Scientist: The target is the bacterial UPF0102 protein CEE37_08150: MNPSTRDIGNEAEGQAAQYLQNKGYRIIVRNYRIRFAEIDIIAQKDDVLVFCEVKSSRFSGESHPEIRVGHKKQIKIAKCAQSFLVENRPSFDSCRFDIISVKLVRGETVVEHFENAFWPPDGWDD

The starting design is a 71-residue minibinder with three helices: SSEREKARRVLRKLREILDKLDREGSDDENLRKFVENARRIAKKAIKEDENSPNFQAARWFVPALSKILFQ

Predicted starting complex, target first:
């Protein structure tokens, strides 16, 4: 049975979640979704609430998944994070938006964690 | 700077919300704690460098909360 794109993305998210847990993060939720947006992982460590985007490459010889989040995606993630705050009213001292890159480097899976990778642009809440 | 002024405006807005909760006698402890936490974060952030992660977090976080609290 051939893996689907969805299956490959799910594996990368699982690897990212495991990476975060090994670094002492508590995973609050995966695939938090509103009608028009999704956040791959929401986690917390030391009262820092973290909204994570997982980027992966599809097992090719190419090892550089795009580590930027485009302007429109940043807006969607910010709105989704706002919805999370409304629904869950979590306790926290700070928050940030991270990228976790899951890629193949010479046939081995490498996870890189980019803290404070982006902030929503002005006007995100329009 | 423009970013500090935005943060100060939001601090004023959060104070107004706390005053409103006190006037109306709200017993919603979760909402009060949430607003107090947001105010604490914002106050800490406006003392930091504009490029610091805490300042940037407050710049996003506080407008996000104002929509929750003014509905």
């Amino acid at each position: 049975m051939n893996p689907s794109t969805r299956d490959i993305g799910n594996e990368a998210e699982g690897q990212a979640a495991q990476y975060l847990q090994n670094k002492g993060y508590r995973i609050i939720v995966r695939n938090y979704r509103i009608r028009f947006a999704e956040i791959d992982i929401i986690a917390q460590k030391d009262d820092v609430l973290v909204f994570c985007e997982v980027k992966s490459s599809r097992f090719s010889g190419e090892s550089h998944p795009e580590i930027r989040v485009g302007h429109k995606k940043q807006i969607k993630i910010a709105k989704c994070a706002q919805s999370f705050l409304v629904e869950n009213r979590p306790s926290f001292d700070s928050c940030r938006f991270d990228i976790i890159s899951v890629k193949l480097v010479r046939g081995e899976t490498v996870v890189e964690h980019f803290e404070n990778a982006f902030w929503p642009p002005d006007g995100w809440d329009d | 700077s423009s970013e500090r002024e935005k943060a100060r405006r939001v601090l004023r807005k959060l104070r107004e919300i706390l005053d409103k909760l006190d006037r109306e006698g709200s017993d919603d402890e979760n909402l009060r704690k949430f607003v107090e936490n947001a105010r604490r974060i914002a106050k800490k952030a406006i003392k930091e460098d504009e490029n610091s992660p805490n300042f940037q977090a407050a710049r996003w976080f506080v407008p996000a909360l104002s929509k929750i609290l003014f509905q």

Where do they meet?

Colleague: The binder's second and third helices cover a site with hydrophobic target residues such as L85, F92, W119 and W124, alongside charged R89, D93 and D122. All structures and outcomes here are computed predictions, with no binding measurements behind them.

Scientist: The start is our baseline, meaning the best design so far. The first round is K6Y/N37F/A57E/K67R. What does it replace?

Colleague: Binder K6 forms a salt bridge with target D122, N37 hydrogen-bonds to the target's F92 backbone, A57 rests on target W119, and K67 grazes target Q82 and D125. Computed binding goes down. No reliable pose emerges, so the cause is unclear, though glutamate may fit poorly in alanine's place.

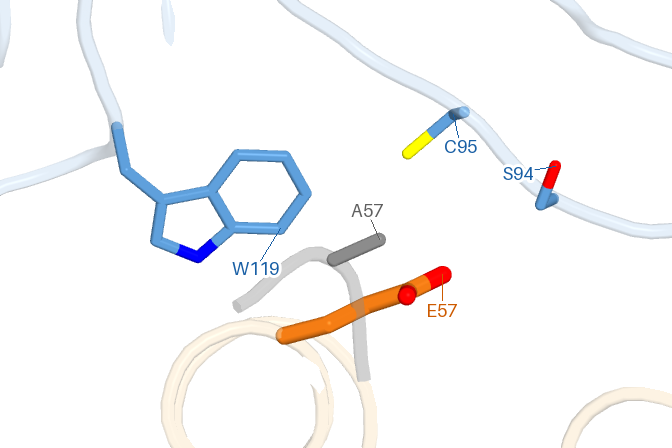
Binder substitution A57E is shown with the old side chain in gray, the new one in orange, and target S94, C95 and W119 in blue. Throughout, dashed lines are the polar contacts of just the one model drawn; the text goes by what most predictions agree on, which may be fewer bonds.

Scientist: What about K6R/K67I, at those same two lysines?

Colleague: Predicted affinity is lower, and the binder's placement is uncertain. Arginine keeps a positive charge and isoleucine removes one, but either could be responsible.

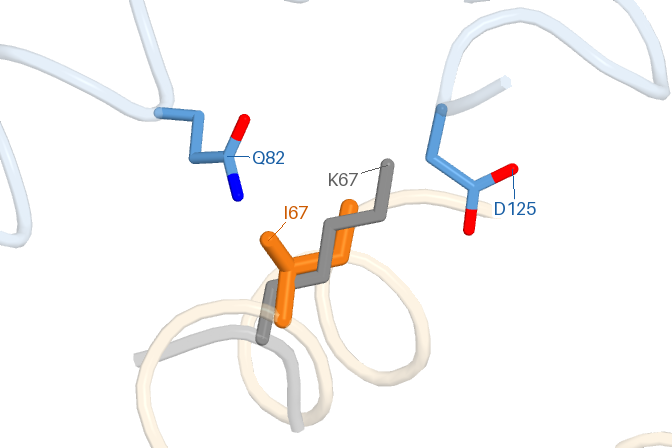
Binder substitution K67I is shown with target Q82 and D125.

Scientist: How does N37S/P53D fare?

Colleague: N37 in helix 2 has that backbone bond, while P53 in helix 3 brushes target N116 and W119. The pair is predicted to be advantageous and becomes the baseline. S37 keeps the bond, lies against target F92 and adds a hydrogen bond to target S91. D53 meets target W119, and binder I41 reaches target S94. The closer fit may explain the gain.

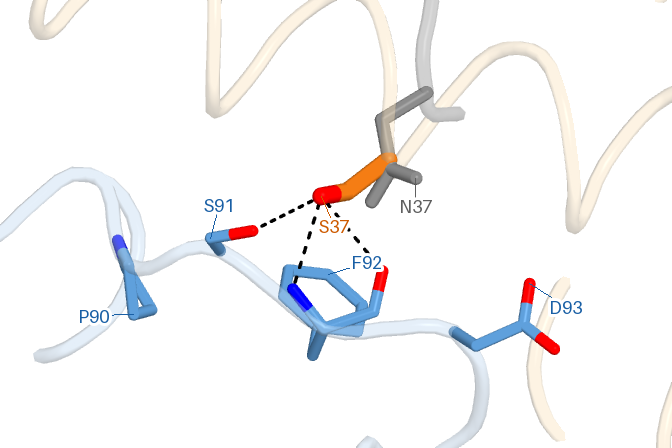
Binder substitution N37S appears beside target P90, S91, F92 and D93.

Scientist: And I17V/S37N?

Colleague: I17 in helix 1 has no lasting target contact, and S37 bonds to target S91 and F92. This is expected to be a much weaker binder, with no dependable pose. Losing serine's contacts could matter, but so could valine loosening the binder's own packing.

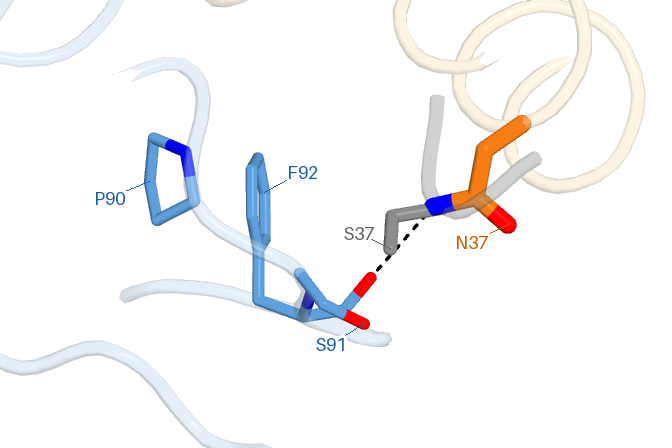
Binder substitution S37N appears beside target P90, S91 and F92.

Scientist: What happens with D28Y/S37V/R40V/I68F?

Colleague: Besides S37's bonds, this involves loop residue D28 skimming target R89, R40 pairing with target D93, and I68 lying against target V86 and R89. Computed binding goes down sharply, and the pose is unresolved. Valine side chains offer neither hydrogen bonds nor charge, which plausibly suits this polar stretch badly.

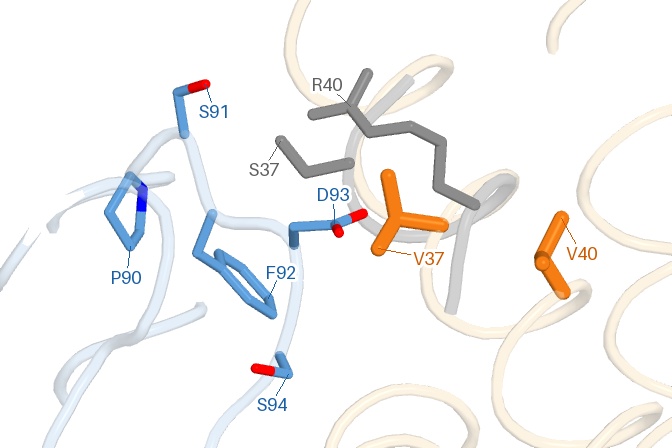
Binder substitutions S37V/R40V are laid onto the earlier design's pose, beside target residues P90 through S94.

Scientist: What does R23E/W60F/P63A/K67V do?

Colleague: R23 in helix 1 makes no steady target contact. In helix 3, W60 occupies a pocket of target F51, A81, L85, C95, F97, P120 and W124, P63 touches target W124, and K67 hydrogen-bonds to target Q82. Predicted affinity is much higher, and all four substitutions carry forward.

F60 keeps most pocket contacts, exchanging target F51 for A78. A63 still touches target W124, V67 only grazes the target, and E23 stays clear. Binder K44 gains a bond to the target's D93 backbone. A smaller ring may seat better, and removing proline may steady the helix, but neither effect is isolated.

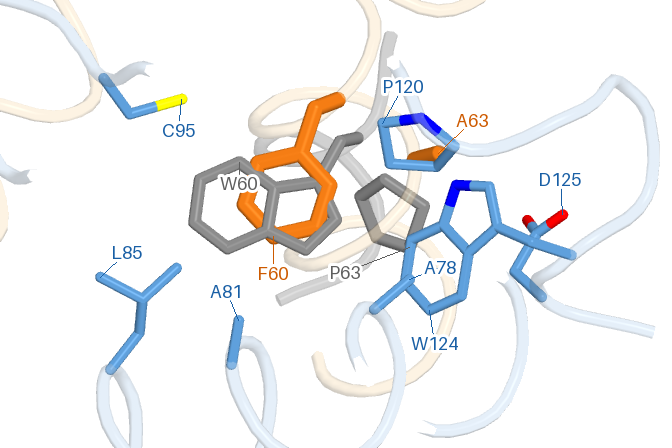
Binder substitutions W60F/P63A are shown with target residues including A78, A81, L85 and W124.

Scientist: How about L31A/A57G?

Colleague: L31 in helix 2 leans on target R89, and A57 on target C95 and W119. The predicted effect is negative. A31 loses its contact, G57 hardly reaches its partners, and binder F34 and S37 stop packing against target F92. Trimming probably loosens the fit, and glycine may also destabilize helix 3.

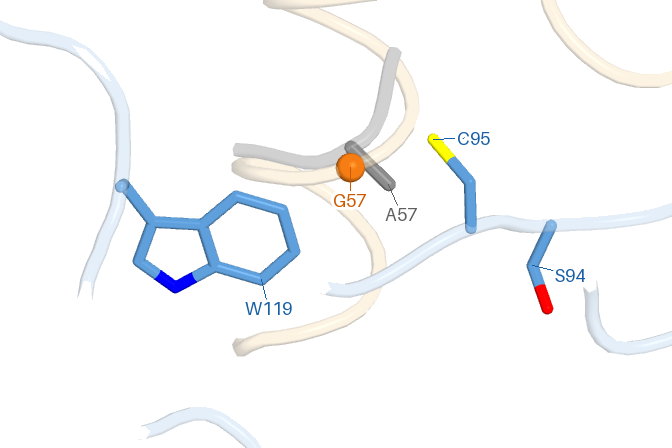
Binder substitution A57G is drawn with target S94, C95 and W119.

Scientist: What comes of K44N/Q56V?

Colleague: K44 bonds to the target's D93 backbone, and Q56 lies against target W119. The pair is predicted to be severely damaging, leaving no trustworthy pose. Both replacements are shorter and may fail to reach those partners.

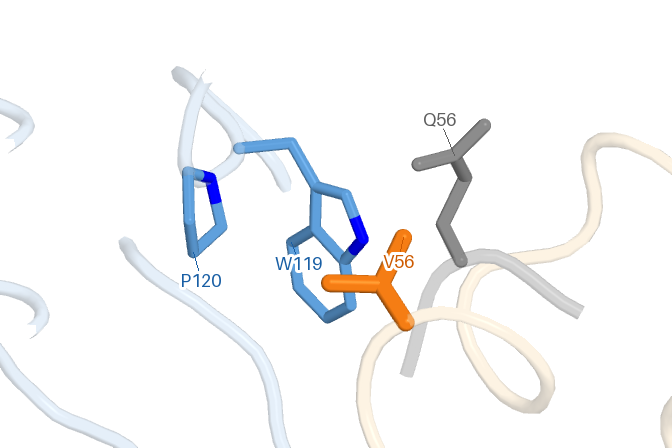
Binder substitution Q56V is drawn with target W119 and P120.

Scientist: And the round with I41V/E50P/F60M?

Colleague: I41 touches target F92, loop residue E50 has no stable target partner, and F60 fills the pocket. Computed binding goes up, giving a new baseline. V41 contacts target D93, P50 stays off the target, and M60 retains much of the pocket, adding target Q82 while losing A78 and P120. Binder K6 and K44 gain salt bridges to target D122 and D93, though some packing on target R89 and F92 disappears. Flexible methionine may allow a shift that suits those charge pairs.

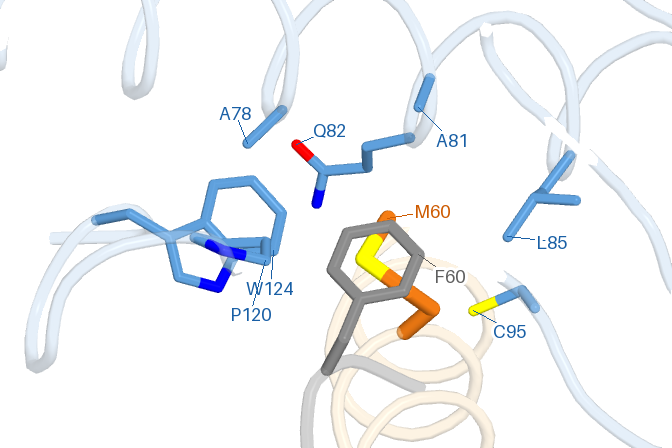
Binder substitution F60M is shown among target residues including A81, Q82, L85 and W124.

Scientist: What about F34L/F61S?

Colleague: F34 in helix 2 covers target L85, R89 and P90, while F61 in helix 3 meets target F92. Predicted affinity is far lower, and the binder cannot be placed reliably. Removing both rings probably strips hydrophobic packing from the interface, and perhaps from between the helices.

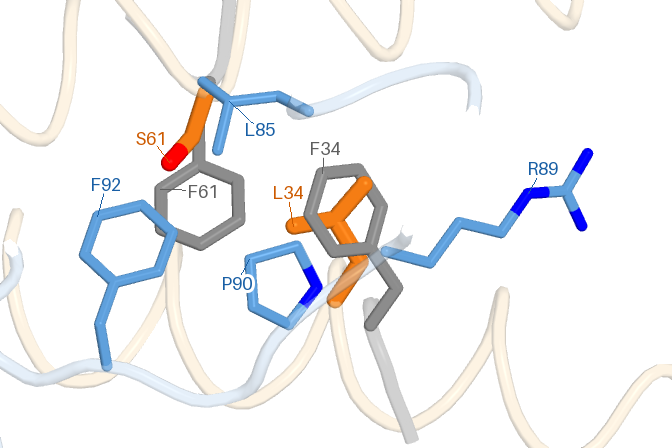
Binder substitutions F34L/F61S appear with target L85, R89, P90 and F92.

Scientist: How does S37N/N54H turn out?

Colleague: S37 now bonds only to the target's F92 backbone, and N54 skims target D93 and S94. This is expected to be a stronger binder and becomes the baseline. N37 keeps the backbone bond and adds one to target D93, against which H54 also settles, although binder F34 loses target L85 and P90. S37N also featured in the steep drop with I17V, so its value seems to depend on the surrounding sequence, or its companions drive both results.

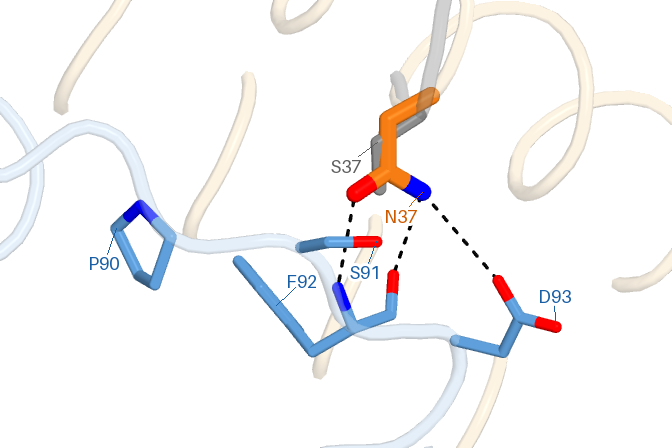
Binder substitution S37N is shown with target P90, S91, F92 and D93.

Scientist: What does S26I/N51F change?

Colleague: Both sit in binder loops, S26 without a regular target contact and N51 just brushing target W119. The pair is predicted to be tolerated, with little difference, so the baseline stays. Binder R59 gains a bond to the target's P121 backbone, but neither new side chain engages the target, probably leaving their hydrophobic surface unused.

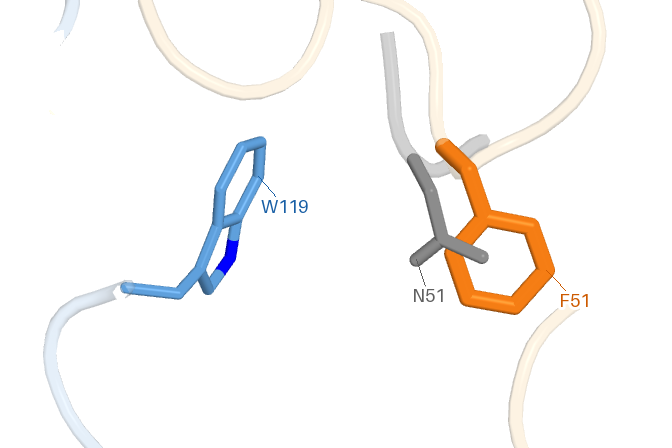
Binder substitution N51F is shown with target W119.

Scientist: And N37Q/A57L/A63I?

Colleague: N37 bonds to target F92 and D93, A57 now nestles against target F92 and S94, and A63 meets target Q82 and W124. The predicted effect is strongly negative, with no settled pose. Every replacement is larger, so crowding is a reasonable guess.

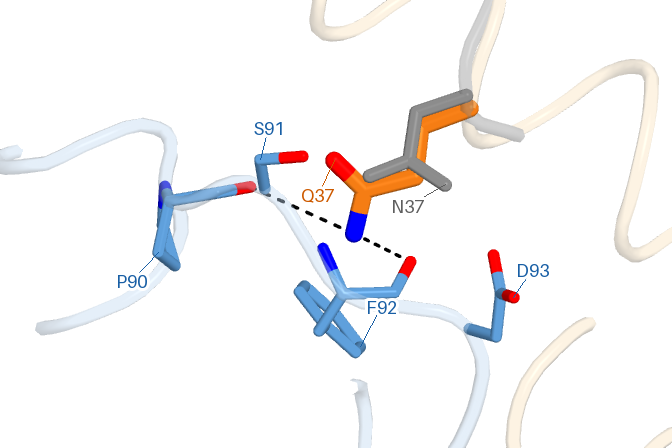
Binder substitution N37Q is drawn beside target P90, S91, F92 and D93.

Scientist: What happens with R40E/F61M?

Colleague: R40 forms a salt bridge with target D93, and F61 contacts target F92. Computed binding goes down. M61 preserves its contact, but E40 has no steady partner, and binder N37 loses its bond to target D93. Repulsion between the two acids is a likely contributor.

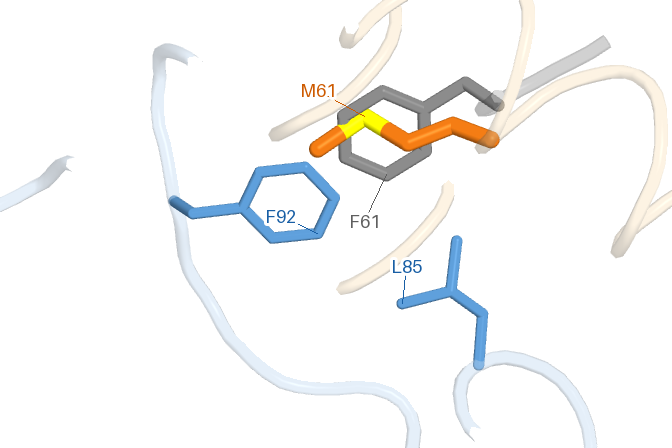
Binder substitution F61M is drawn beside target L85 and F92.

Scientist: How about N30K/N51G?

Colleague: N30 in helix 2 lightly touches target R89, as N51 does target W119. Predicted affinity is about the same, and the baseline holds. K30 lies along target N88 and R89 and bonds to the N88 backbone, while G51 has no lasting contact. The contacts don't explain why no gain follows.

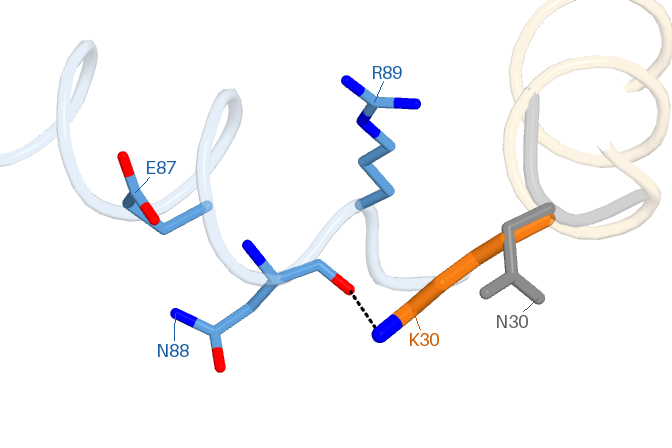
Binder substitution N30K appears with target E87, N88 and R89.

Scientist: What does N30H/A57Q/R59Y/M60I do?

Colleague: N30 grazes target R89, and A57 sits against target F92 and S94. R59 bonds to the target's P120 backbone and pairs with target D122, while M60 contacts target A81, L85, F97 and W124. This is expected to be a far weaker binder, and its pose is uncertain. Crowding at binder position 57, lost charge at 59 or branching at 60 could each contribute.

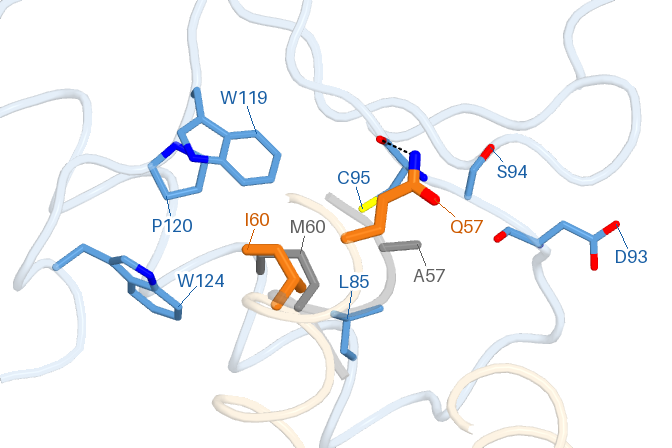
Binder substitutions M60I/A57Q appear with target residues including L85, S94, C95, W119 and W124.

Scientist: Which design is best overall?

Colleague: The baseline reached with S37N/N54H, whose predicted affinity is much higher than the start's. It carries R23E/I41V/E50P/P53D/N54H/W60M/P63A/K67V, with position 37 back to asparagine, and its interface is modelled with confidence.

Its sequence is: SSEREKARRVLRKLREILDKLDEEGSDDENLRKFVENARRVAKKAIKEDPNSDHFQAARMFVAALSVILFQ

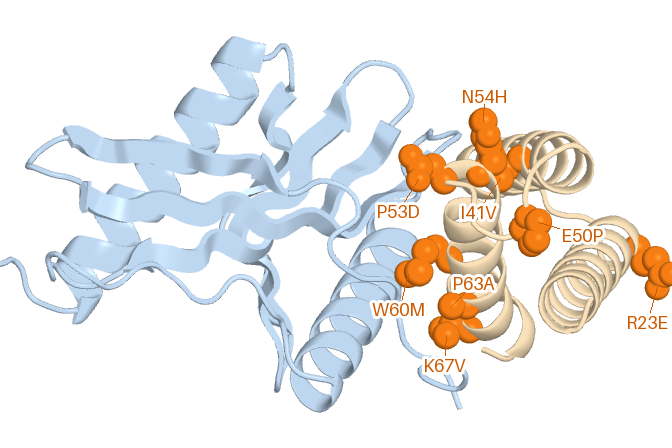
The whole final complex shows the target in pale blue and the binder in pale orange, with side chains that differ from the start as orange spheres.

Scientist: So what does this target want from a binder?

Colleague: The predictions favor a hydrophobic face on helix 3. Binder position 60 fills the pocket of target A81, L85, F97 and W124, with phenylalanine and then methionine appearing in improved designs. Binder F61 covers target F92, F34 leans on target R89, and A64 and V67 meet target L85 and V86. Alanine suits the close approaches at binder positions 57 and 63.

Around that face, they favor polar partners. Binder R40 and K44 offer positive charge to target D93, as K6 and R59 do to target D122. Asparagine or serine at binder position 37 bonds to the target's F92 backbone, and binder Q56 reaches along target W119.

Because substitutions come in groups, individual preferences remain inferences. Still, the predictions argue against bulk or glycine at binder position 57, hydrophobic residues at 37, losing the positive charge at 40, shortening 44 and 56 together, and removing both rings at 34 and 61.